# Reading the interface between a minibinder and a response regulator

The target is a response regulator receiver protein from the Patescibacteria group: MTKIVIIDDNEAILEAVKIALDGFGYEVLTSTKGEMFIPTIARIQPAVVLLDLLLSGEDGGEVAKALRKNNDTKNIPIILISADPSAEKIAKDSGIEGFLSKPFDLDRLLAVVDDCVCN

The starting design is a helical minibinder of 93 residues: GARERHAAQAELIEALIEVARRTHRLAADPEITLETAEEADRQITARLAVLRDEIDRLGGQAEDPKERENITTATDIYNEAAGLLRRFIERMR

In silico complex, binder last:
Amino acid sequence: MTKIVIIDDNEAILEAVKIALDGFGYEVLTSTKGEMFIPTIARIQPAVVLLDLLLSGEDGGEVAKALRKNNDTKNIPIILISADPSAEKIAKDSGIEGFLSKPFDLDRLLAVVDDCVCN
Amino acid sequence: GARERHAAQAELIEALIEVARRTHRLAADPEITLETAEEADRQITARLAVLRDEIDRLGGQAEDPKERENITTATDIYNEAAGLLRRFIERMR
């Protein structure tokens, strides 16, 4: 089963995305912490990491950079999530595979995830 | 005050999560019939309409950044639940 990780400090969002993606055959693992979860990401090798740019006590952009520096996670696609549409330029500048603006709908979420998983 | 608005926002978010959970349970039921799915569609669609109105009402009352974040969260969950329902019904037909 295809594994997806989502990192967001908003537990309601984590639960909602897990519910939504479970319905389409993905195994979803959630975390409110970014850097501390990297060893788990390295072990489980998800097909994609959905990463909220704003995390309590952390900068999601720095978590993305840490993923790229770790030999065990550097090739895992990252989709950045943000309520700030200007963050899309940050994603492109950092070599991030996808971007998802909040609020998003299920079709958009599935499309971005599918693009990363299938290509 | 703010306490009452925050409580209403939390209740709205919880109600939306319950709709998403119900829709997921229906989609995961291997014995569900088309007739049962269509009745659930009507019931969940009606519930979502009420919750959409509540998003709009509480959004108009939101005053601080946390309240606006709560409304964005509710909108995300609404969109996901509605999308999950639509895709489930399409698969059943």

The site includes a target helix running through Ala12, Glu15, Ala16, Ile19 and Asp22, and a neighbouring loop and helix spanning Lys102 to Leu110. Binder helix 1 lies along the first of these, while helix 3 reaches across both.

All structures and outcomes here are computed predictions, not laboratory measurements. Each round makes one substitution in the parent, meaning the best design so far, and is judged against it.

## Around target Ala16

Round 1 puts lysine in place of binder Ile77, which rests against target Ala12 and Ala16. Given this substitution, binding is expected to be greatly diminished, and the parent stays. The variant has no reliable placement on the target. A plausible reason is that lysine brings a charge against small nonpolar side chains that cannot compensate for its loss of water.

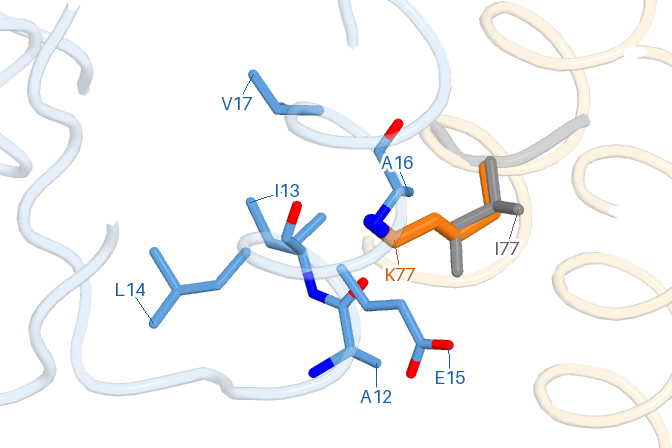
Lysine (orange) in place of binder Ile77 (gray), overlaid on the parent's pose, with target residues Ala12 to Val17 in blue. Dashes in these pictures mark polar contacts in a single prediction; some don't hold up in repeat predictions, and the text doesn't count them.

Round 2 puts leucine in place of binder Ala20, which touches target Ile19. The predicted consequence is greatly strengthened binding, and this variant becomes the parent. Leu20 keeps the contact with Ile19 and also reaches target Ala16, while binder His24 gains a hydrogen bond to target Asp22. The larger side chain probably fills space that alanine leaves empty, burying more nonpolar surface.

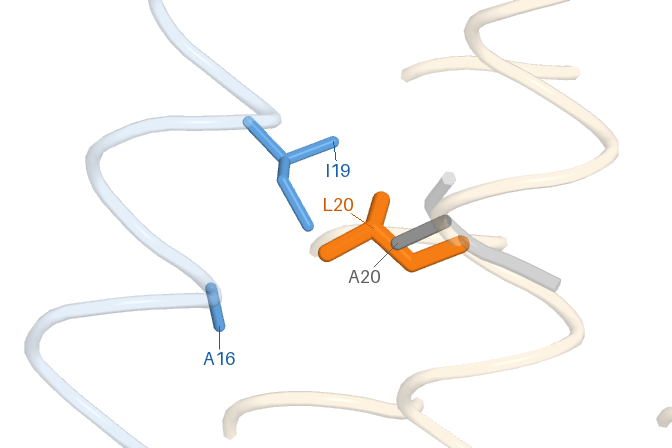
Leucine in place of binder Ala20, with target Ala16 and Ile19.

## Along the middle of binder helix 3

Round 3 puts tyrosine in place of binder Thr72, which lies against target Lys102 and Pro103. Note that this weakens predicted affinity, so threonine stays. The tyrosine keeps Pro103 but touches target Ala83 instead of Lys102. Its bulky ring may fit this loop less well than a compact side chain does.

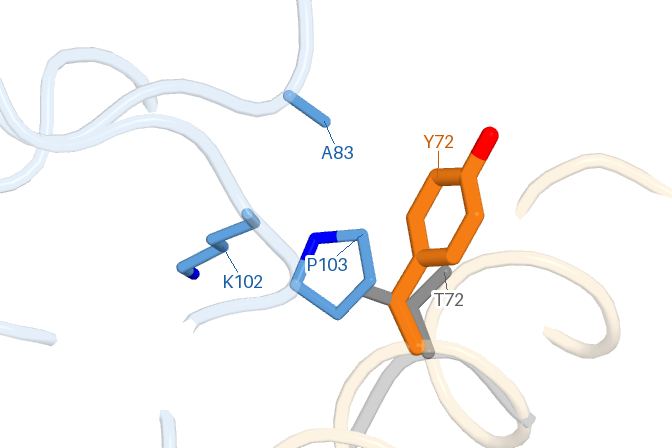
Tyrosine in place of binder Thr72, with target Ala83, Lys102 and Pro103.

Round 4 puts aspartate in place of binder Glu80, which only grazes target Ala16, Val17, Ala20, Phe104, Leu106 and Leu109. Given the shorter acid, expected binding is essentially unaltered, and the parent is retained. Asp80 sits against target Ala20. Elsewhere, binder Asn79 gains a hydrogen bond to the backbone of target Phe104, and binder Leu84 loses touch with target Leu106. These shifts may offset each other.

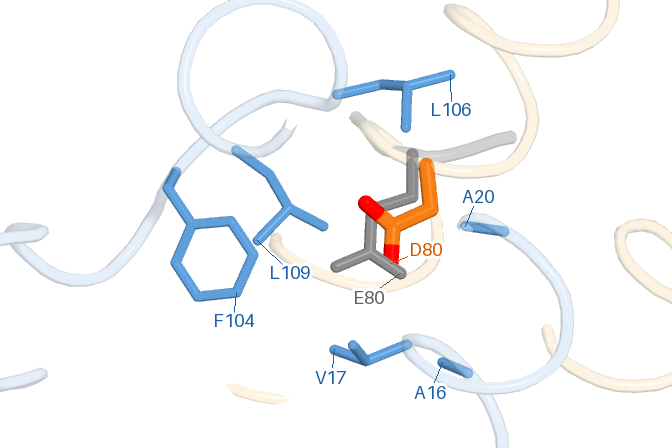
Aspartate in place of binder Glu80, with target Ala16, Val17, Ala20, Phe104, Leu106 and Leu109.

## The target surface from Asn10 to Asp22

Round 5 puts leucine in place of binder Ile17, which in this parent touches target Ala12. The consequence is stronger modelled binding, and Leu17 is carried forward. It meets both Ala12 and Ala16 of the target, although binder Ile77 gives up its own contact with Ala16. Leucine and isoleucine are isomers, so the gain probably comes from shape, perhaps helped by leucine's greater preference for helices.

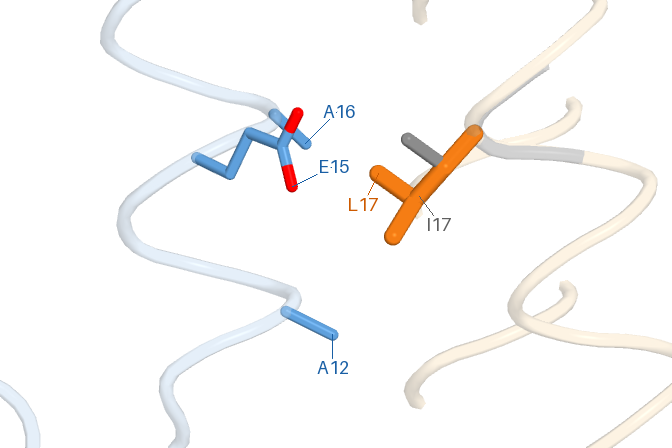
Leucine in place of binder Ile17, with target Ala12, Glu15 and Ala16.

Round 6 puts arginine in place of binder His24, which lies against target Ile19 and Asp22 and hydrogen bonds to the latter. Note that predicted affinity falls sharply, leaving the parent in place. No dependable bound arrangement emerges. Arginine can pair with aspartate in principle, but it may be too long and flexible to reproduce the close fit of the histidine ring.

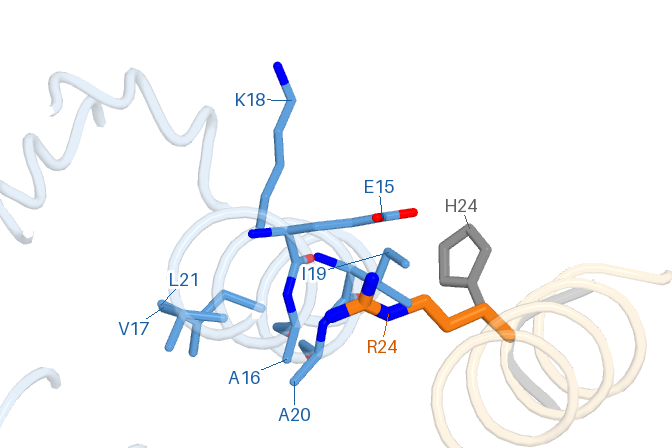
Arginine in place of binder His24, overlaid on the parent's pose, with target residues Glu15 to Leu21.

Round 7 puts histidine in place of binder Leu20, which covers target Ala16 and Ile19. Given this change, expected binding is much diminished, and leucine stays. His20 touches target Ala16, Ile19 and Ala20 and hydrogen bonds to the Ala16 backbone. Binder Glu80 gains contact with target Phe104, but binder Leu17 and Glu80 lose Ala16, and binder Leu84 loses target Phe24. Burying a polar ring and disturbing its neighbours probably costs more than the new hydrogen bond returns.

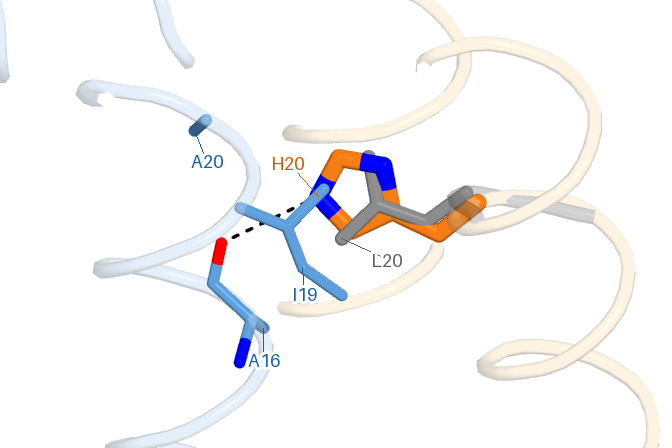
Histidine in place of binder Leu20, with target Ala16, Ile19 and Ala20.

Round 8 puts lysine in place of binder Thr73, which hydrogen bonds to target Asn10 and leans on target Ile13. The computed consequence is severely weakened binding, so the parent stands. The complex cannot be modelled with confidence. Threonine offers a hydroxyl and a methyl group close to the backbone, a combination that a long, charged lysine presumably cannot replace.

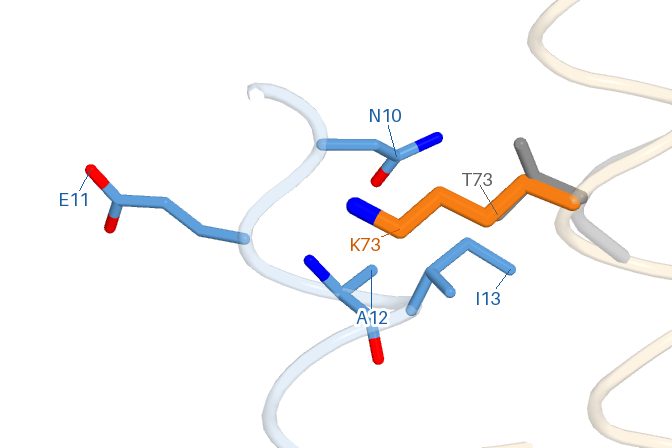
Lysine in place of binder Thr73, overlaid on the parent's pose, with target residues Asn10 to Ile13.

Round 9 puts tyrosine in place of binder Arg21, which forms a salt bridge with target Glu15. Note that this greatly weakens predicted affinity, and arginine is kept. Where the variant would sit is uncertain. Loss of the charge pairing is a likely cause, though this round alone cannot separate it from the effect of adding a bulky ring.

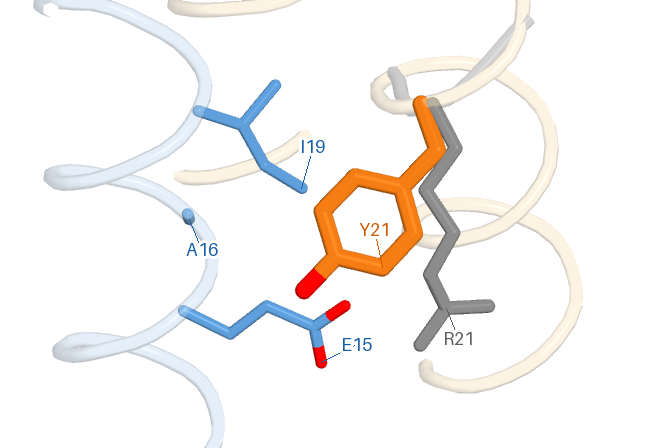
Tyrosine in place of binder Arg21, overlaid on the parent's pose, with target Glu15, Ala16 and Ile19.

## Charged positions in and around the interface

Round 10 puts threonine in place of binder Glu69, whose negative charge lies near that of target Asp9. Given the neutral side chain, binding is expected to be about the same, and the parent is unchanged. Thr69 makes no consistent contact with the target, and binder Leu84 loses target Leu106. The like charges may have cost little to begin with, perhaps because water screens them.

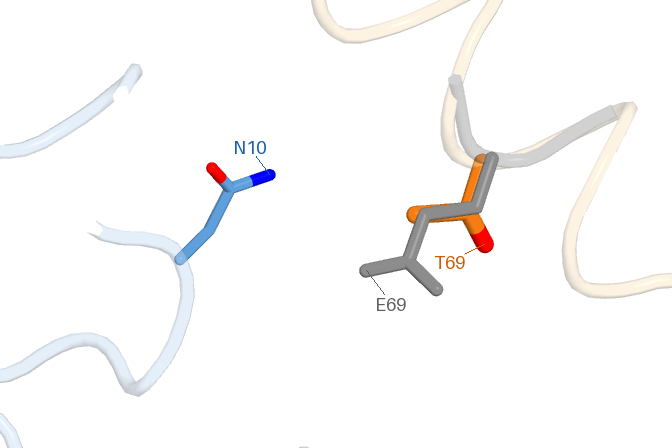
Threonine in place of binder Glu69, with target Asn10.

Round 11 puts arginine in place of binder Glu54, a helix 2 residue with no lasting target contact. The predicted consequence is preserved binding, and the substitution is not carried forward. Arg54 also stays clear of the target, which probably explains why even a charge reversal matters so little.

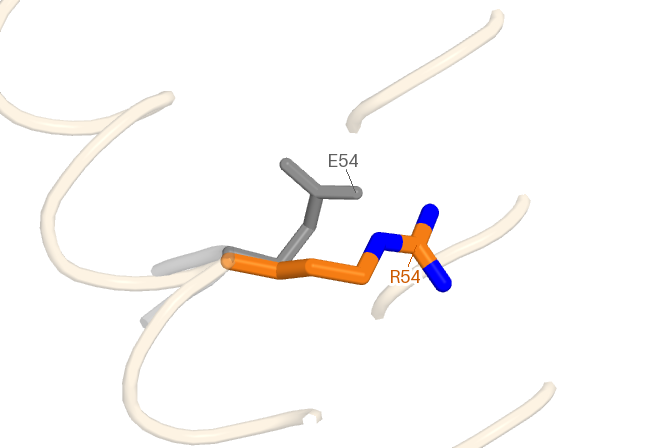
Arginine in place of binder Glu54, with no target residue near enough to be drawn.

Round 12 puts lysine in place of binder Arg87, which touches target Phe24 and Leu110 and forms a salt bridge with target Asp107. Note that this leaves modelled affinity roughly as it is, so the parent remains. Lys87 keeps those interactions and adds target Leu106, which binder Leu84 releases, while binder Asn79 gains a hydrogen bond to the target Phe104 backbone. Either residue seems adequate, since each carries a positive charge on a long hydrocarbon stem.

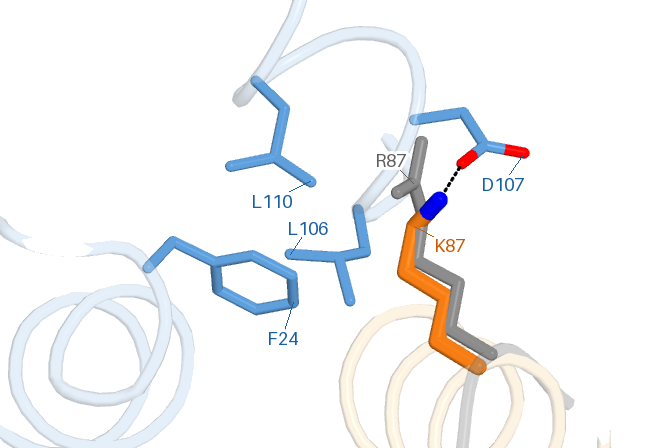
Lysine in place of binder Arg87, with target Phe24, Leu106, Asp107 and Leu110.

Round 13 puts methionine in place of binder Arg21, the salt bridge partner of target Glu15. Given methionine, expected binding is greatly diminished, and the parent stays. As with tyrosine, no trustworthy placement is found. A flexible chain and an aromatic ring fare alike here, which points to the missing positive charge as the shared cause.

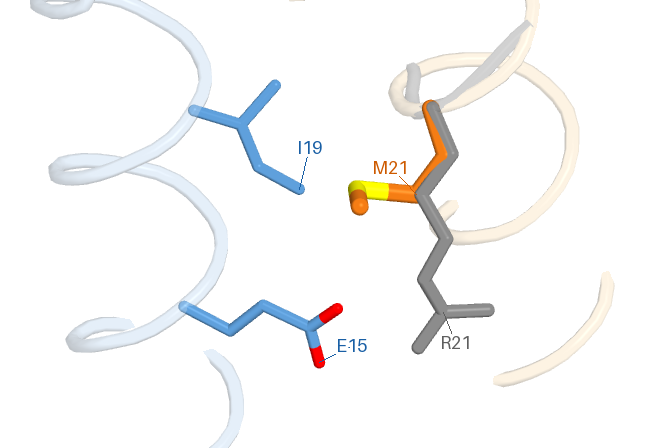
Methionine in place of binder Arg21, overlaid on the parent's pose, with target Glu15 and Ile19.

## Contacts with target Ile19 and Ile13

Round 14 puts tyrosine in place of binder His24, which touches target Ile19 and hydrogen bonds to target Asp22. The consequence is much weaker predicted binding, so histidine is retained. Tyr24 still meets Ile19 and reaches target Gly23, but it loses Asp22 altogether. Taken with the arginine result, this suggests that the position needs a polar group at histidine's shorter reach.

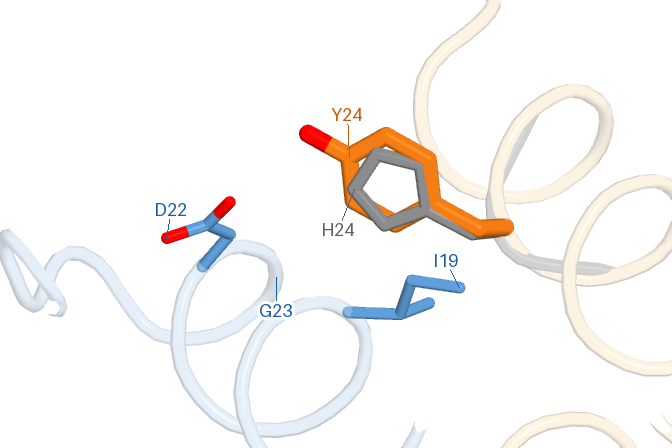
Tyrosine in place of binder His24, with target Ile19, Asp22 and Gly23.

Round 15 puts proline in place of binder Leu20, which sits against target Ala16 and Ile19. Note that computed affinity drops steeply, and the parent is kept. Pro20 touches only Ile19. Binder His24 loses target Asp22 and binder Leu84 loses target Phe24, although binder Ile77 picks up target Ala12 and Ala16, and binder Glu80 picks up target Phe104. Proline has less reach than leucine and, lacking a backbone amide hydrogen, probably distorts helix 1 as well.

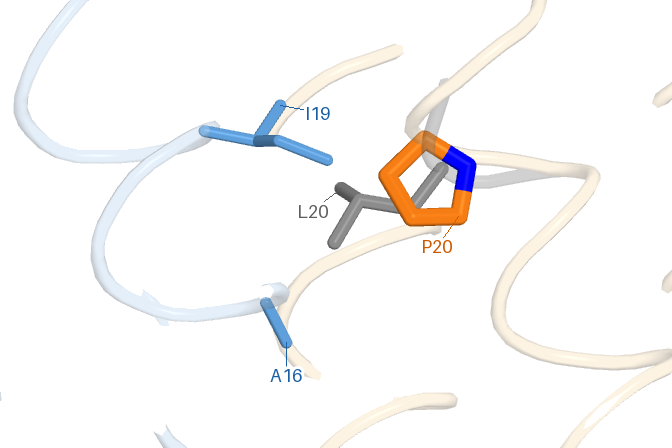
Proline in place of binder Leu20, with target Ala16 and Ile19.

Round 16 puts isoleucine in place of binder Asp76, which touches target Ile13, Pro103 and Phe104 and hydrogen bonds to the Phe104 backbone. Given isoleucine, binding is expected to improve, and the variant becomes the parent. Ile76 keeps the same neighbours and adds target Lys102. Its side chain cannot make the hydrogen bond, but binder Asn79 now bonds to the Phe104 backbone, while binder Leu84 loses target Leu106. This largely nonpolar patch probably accepts a hydrocarbon more readily than a charge.

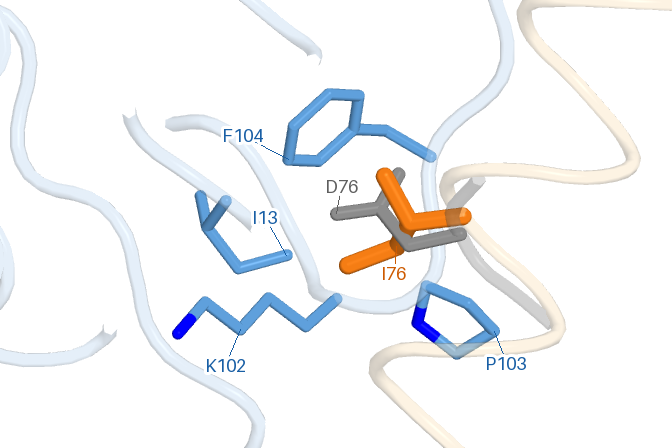
Isoleucine in place of binder Asp76, with target Ile13, Lys102, Pro103 and Phe104.

## The interface as a whole

The best design of the series combines Leu17, Leu20 and Ile76, and is predicted to bind far better than the start, with a confidently modelled interface.

Its sequence is: GARERHAAQAELIEALLEVLRRTHRLAADPEITLETAEEADRQITARLAVLRDEIDRLGGQAEDPKERENITTATIIYNEAAGLLRRFIERMR

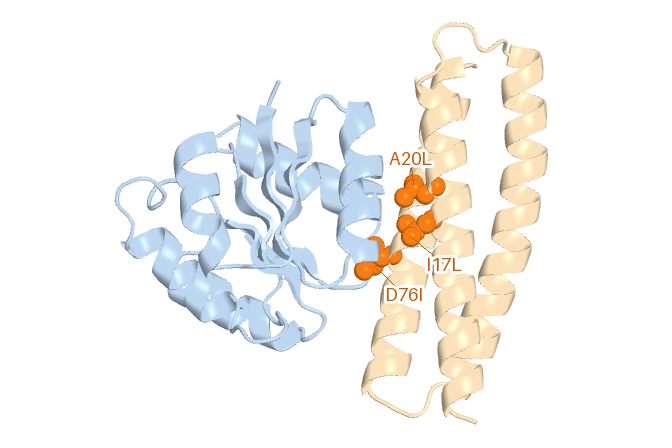
The final complex, with the target in pale blue, the binder in pale orange and the substituted binder side chains Leu17, Leu20 and Ile76 as orange spheres.

On binder helix 1, the predictions favor leucines at positions 17 and 20 to cover target Ala12, Ala16 and Ile19, with position 20 giving the larger gain. Beside them, they favor Arg21 to pair with target Glu15 and His24 to hydrogen bond to target Asp22.

On binder helix 3, they favor compact threonines at 72 and 73, and nonpolar isoleucines at 76 and 77, with Ile76 lying between target Ile13 and the loop around target Pro103. There is more freedom elsewhere in the binder: position 80 accepts either acid, position 87 accepts arginine or lysine opposite target Asp107, and the substitutions tried at 54 and 69 make little difference.

The predictions argue against lysine at binder position 73 or 77, tyrosine at 72, histidine or proline at 20, loss of the positive charge at 21, and longer side chains at 24. Overall, they favor a closely fitted nonpolar centre, flanked by polar side chains whose charge and reach match their partners on the target.